Varying a minibinder against SinR

The target is the HTH-type transcriptional regulator SinR, from Actinomycetes.

Target sequence: MTSLVRALRRERGLTLEELGSRTGLTKSYLSKVEREHSTPSVSVAIRIAQALEVDVSRLFTNDAHESRVVVDRGADEWDDSKFHALSTEMLGKIMTPFLASPSTEFAEHRSSHEGQEFVFVHRGSIELQCEDVSYVLDEGDSAYLDATRTHRIRRTSKTPALVVIIAAT

Starting binder: SEDEEISEDLEKDLRKMAKEEGIDKDNQKDLESGIKIVRRFKRKNPDLSDEELKEFFKYVLKELVKELKLGENIQ

All structures and binding changes here are computed predictions, not measurements.

K44E/L48Y/F56Y is predicted to bind more tightly than the starting design. The binder's loop residue L48 only grazes target V42 and F60, whereas tyrosine packs against both and hydrogen bonds to the backbone of P40. In helix 3, binder position 56 shifts from target V56 and L91 to the same V42/F60 patch. Better coverage there may outweigh the charge reversal in helix 2, where E44 faces target E66 in place of a salt bridge. All three replacements enter the running best.

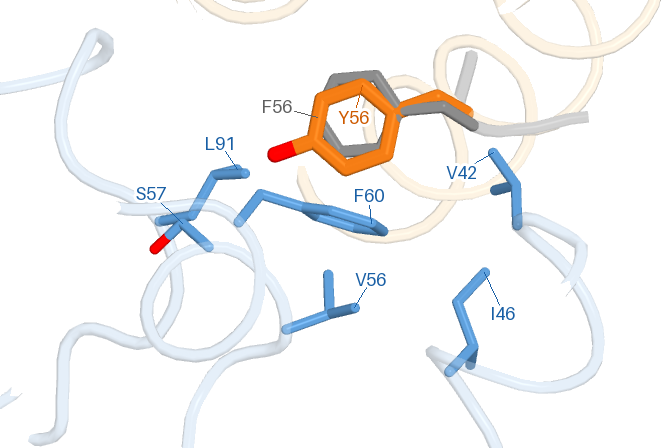
F56Y near target V42, V56, F60 and L91, with the old side chain gray, the new one orange and target residues blue. Only one of the repeated predictions is pictured each time, with dashes for its possible hydrogen bonds; only those that persist from model to model count as bonds in the text.

For S33Q/I74V, the prediction is a large loss of affinity. Glutamine in helix 2 loses the serine's hydrogen bond to target T88. At the end of helix 3, binder I74 reaches target F83, F98 and I165, while the shorter valine keeps only F83. Either loss could matter.

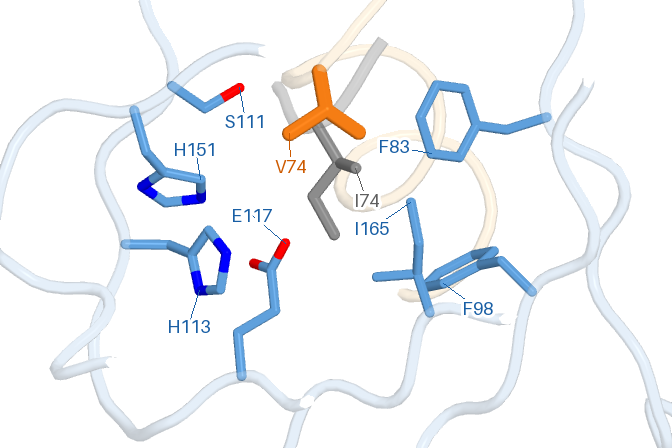
I74V beside target F83, F98 and I165.

S33N/E44Y/E55L is modelled as a worse binder than the running best. Asparagine keeps the hydrogen bond to target T88, and leucine still rests on target V42. Binder Y44 replaces the repulsion from target E66 with a hydrogen bond and lies against N62 and D63. These contacts do not explain the decline.

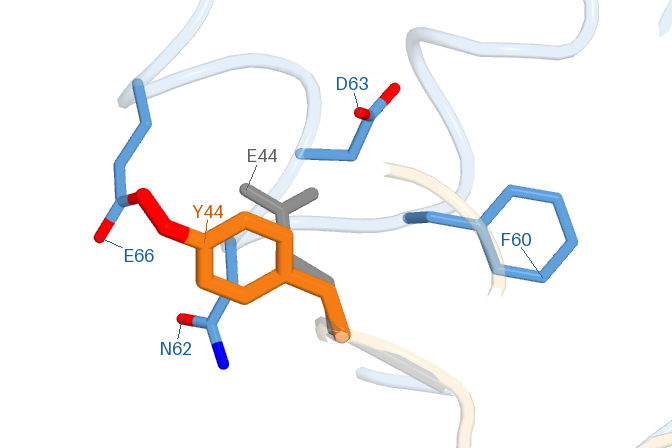
E44Y beside target N62, D63 and E66.

F41V/Y48F/D50E is expected to bind more loosely than the running best. Valine in helix 2 leaves target V42 and F60 for V56. Binder F48 makes broader hydrophobic contact than tyrosine but has no hydroxyl for the target's P40 backbone. Binder position 50 has no stable contact either way, so the lost ring at 41 and hydroxyl at 48 are the likelier causes.

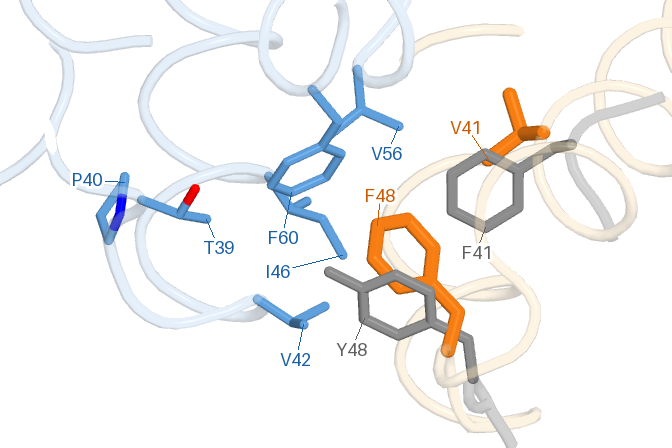
Y48F and F41V near target P40, V42, V56 and F60.

K36V/E67Q is computed to be roughly affinity-neutral. Valine in helix 2 gives up a salt bridge to target E89 but stays against it. In helix 3, glutamine turns the salt bridge with target K93 into a hydrogen bond, keeps T96 and adds A85. Neither charge pair appears essential, and the running best stands.

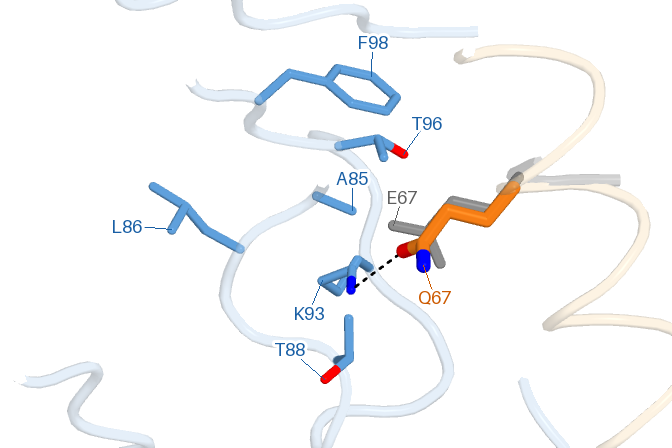
E67Q beside target A85, K93 and T96.

I37Y/Y48R/E72D is predicted to be a far worse binder. Tyrosine in helix 2 adds hydrogen bonds to the target backbone from T88 to L91, but binder S33 loses its hold on that loop, suggesting that the larger ring displaces it. Binder R48 keeps the tyrosine's partners, though it brings a charge to a hydrophobic patch. Binder D72 loses only a glancing contact with target H109.

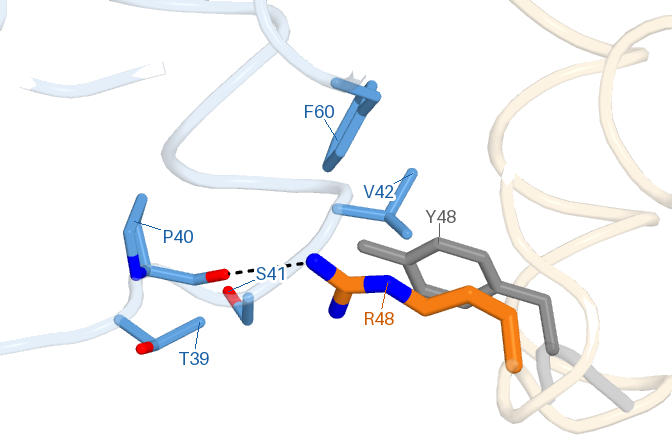
Y48R near target P40, V42 and F60.

E52D/E67Q is about level with the running best in predicted binding. Aspartate in helix 3 retains the hydrogen bond to the backbone of target V42, though it no longer reaches S41. Glutamine again hydrogen bonds to target K93. Both positions seem to accept a conservative change that preserves their polar contact, but neither replacement is kept.

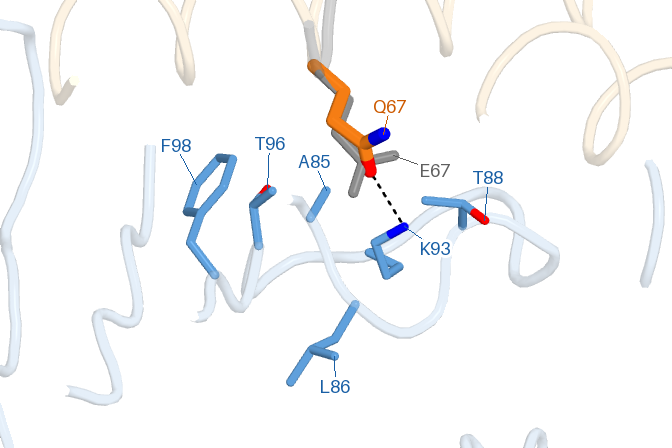
E67Q with target A85, K93 and T96 around it.

E55G/Y56P/G71A sharply reduces predicted affinity. In the running best, E55 and Y56 both lie on target V42, and G71 brushes target F83 and F98. The variant cannot be placed reliably on the target, so there are no new contacts to read. A flexible glycine next to a proline, which lacks a backbone amide hydrogen, plausibly disrupts helix 3.

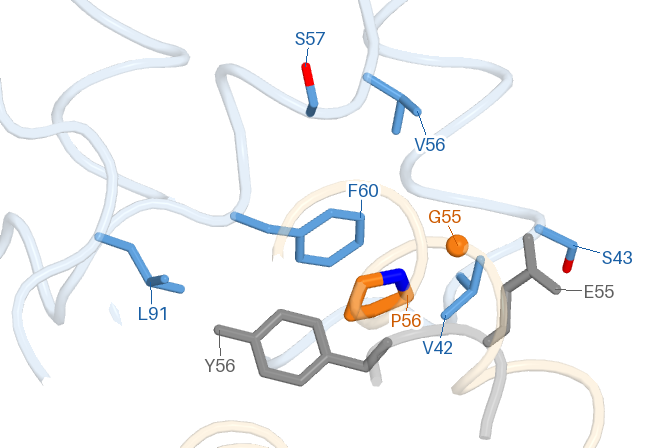
Y56P and E55G with target V42, S43 and F60.

Y48A/I74A is modelled as a much poorer binder than the running best. Binder A48 loses target P40 and F60 and scarcely reaches V42, while binder A74 keeps target F83 but loses F98 and I165. Two separate hydrophobic patches lose cover at once, which probably outweighs the contacts binder E55 gains with target S43 and I46.

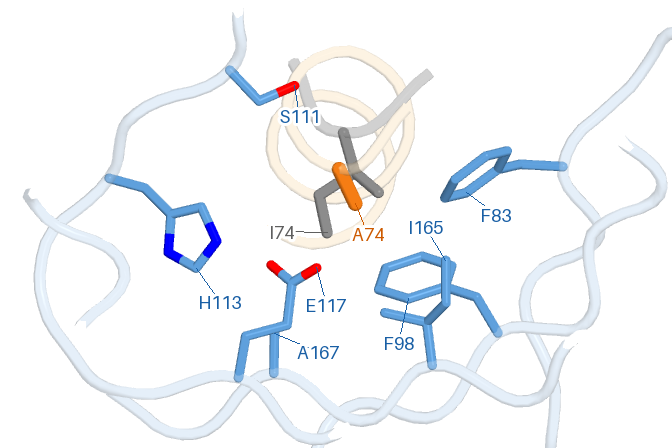
I74A beside target F83, F98 and I165.

D26N/D30F is expected to bind more tightly than the running best. In helix 2, aspartate hardly meets target A85 and T88, whereas phenylalanine packs on both, and their methyl groups should suit a nonpolar ring. Next door, binder K29 gains a salt bridge to target D72 and a hydrogen bond to the A85 backbone. Binder loop position 26 makes no lasting contact in either form, though an indirect contribution is possible. Both replacements are carried forward.

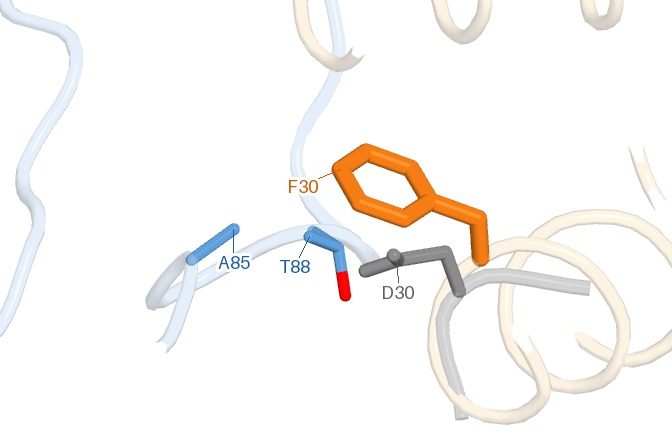
D30F beside target A85 and T88.

For E52D/Y59L/E67A, computed affinity falls below the new running best. Leucine in helix 3 preserves packing on target I46 and V56 but loses the tyrosine's hydrogen bond to D55. Alanine, unlike the earlier glutamine, offers target K93 no polar partner, and binder K29 also loses its salt bridge. Since E52D is tolerated in an earlier variant, the other two replacements are the stronger suspects.

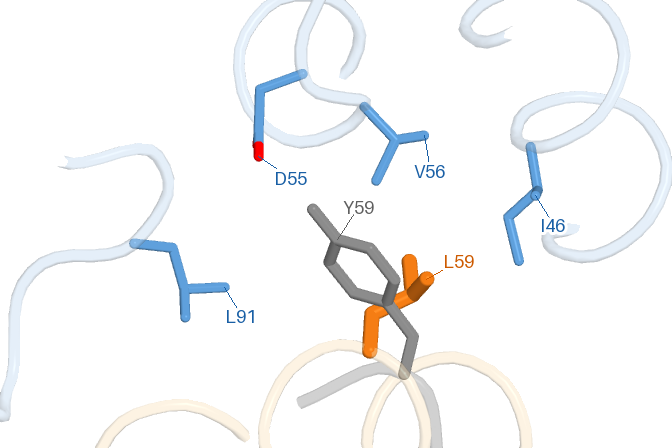
Y59L near target I46, D55 and V56.

I37F/I74M is predicted to make a weaker binder. Phenylalanine keeps target E89 and L91 and adds M90, while methionine touches the same target residues as isoleucine: F83, F98, H113 and I165. Binder Y56 does slip off target V42. The contacts offer no clear cause, though the branched shape of isoleucine may fit one or both sites better.

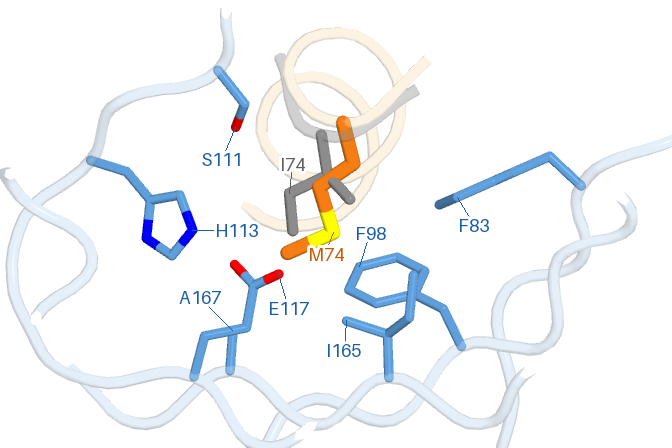
I74M among target F83, F98, H113 and I165.

E52K/L70K/N73A, all in helix 3, is modelled as looser than the running best. Binder K52 loses the hydrogen bond to the target's V42 backbone. Binder K70 hydrogen bonds to target T96 and T169 but abandons the leucine's packing on F98 and H113, probably a poor exchange on an aromatic surface. Binder A73 keeps its backbone bond to target S111 but loses the side-chain bonds to S111 and S112.

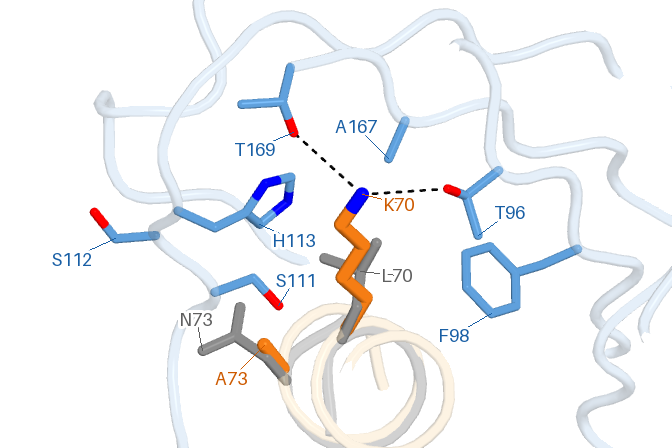
L70K and N73A near target T96, F98, S111, S112 and T169.

Y48A/Y56F is computed to reduce affinity. Alanine takes binder position 48 away from target P40, S41, V42 and F60, while the restored phenylalanine moves from target V42 back to V56. With E44 still present, this supports the idea that one or both tyrosines account for the first variant's gain.

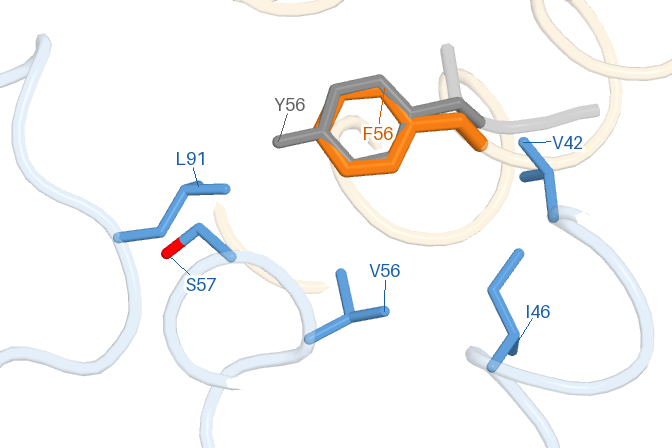
Y56F near target V42, V56 and L91.

E52R/E63A/N73G is expected to be a worse binder than the running best. Arginine touches target S41 but loses V42 and its backbone hydrogen bond. Glycine, like alanine before it, cannot make the asparagine's side-chain bonds to target S111 and S112. Binder position 63 only skims target L91 either way. Both variants with a basic residue at 52 also remove N73, so those effects cannot be separated.

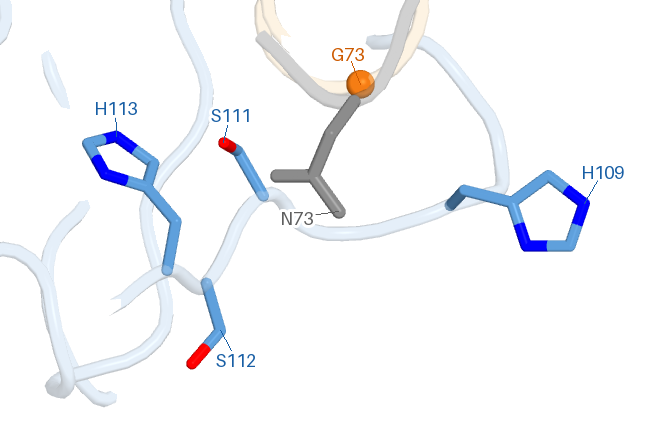
N73G beside target S111, S112 and H113.

The best design overall carries D26N/D30F/K44E/L48Y/F56Y and is predicted to bind far better than the start, with a confidently modelled interface.

Final binder: SEDEEISEDLEKDLRKMAKEEGIDKNNQKFLESGIKIVRRFKRENPDYSDEELKEYFKYVLKELVKELKLGENIQ

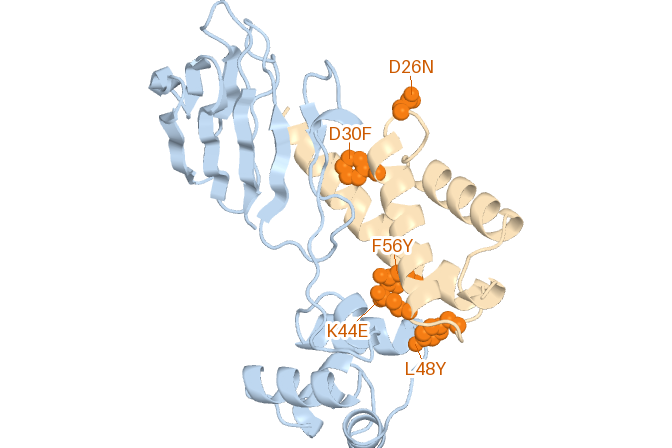
The final complex, with the target pale blue, the binder pale orange and side chains that differ from the start as orange spheres.

The predictions favor a binder that covers several hydrophobic patches and makes hydrogen bonds at their edges, although every variant combines replacements and the roles of single positions remain inferences. Around target V42 and F60, they favor the binder aromatics F41, Y48 and Y56, with Y48 and an acidic residue at 52 bonding to the target backbone. Binder Y59 extends that cover to target I46 and V56 while bonding to D55.

Along target A85 to L91, the preferred binder residues are a nonpolar ring at 30, a small hydrogen-bonding serine at 33 and isoleucine at 37, with K29 pairing with target D72. The surface around target F83 and F98 suits binder L70 and I74, flanked by N73 and by glutamate or glutamine at 67 to meet target K93.

The modelled results argue against shrinking binder residues 41, 48 or 74, putting rings at 37, placing positive charge at 48, 52 or 70, and introducing proline or glycine in the middle of helix 3. Surface salt bridges appear more negotiable, and extra hydrogen bonds alone are no guarantee of better predicted binding.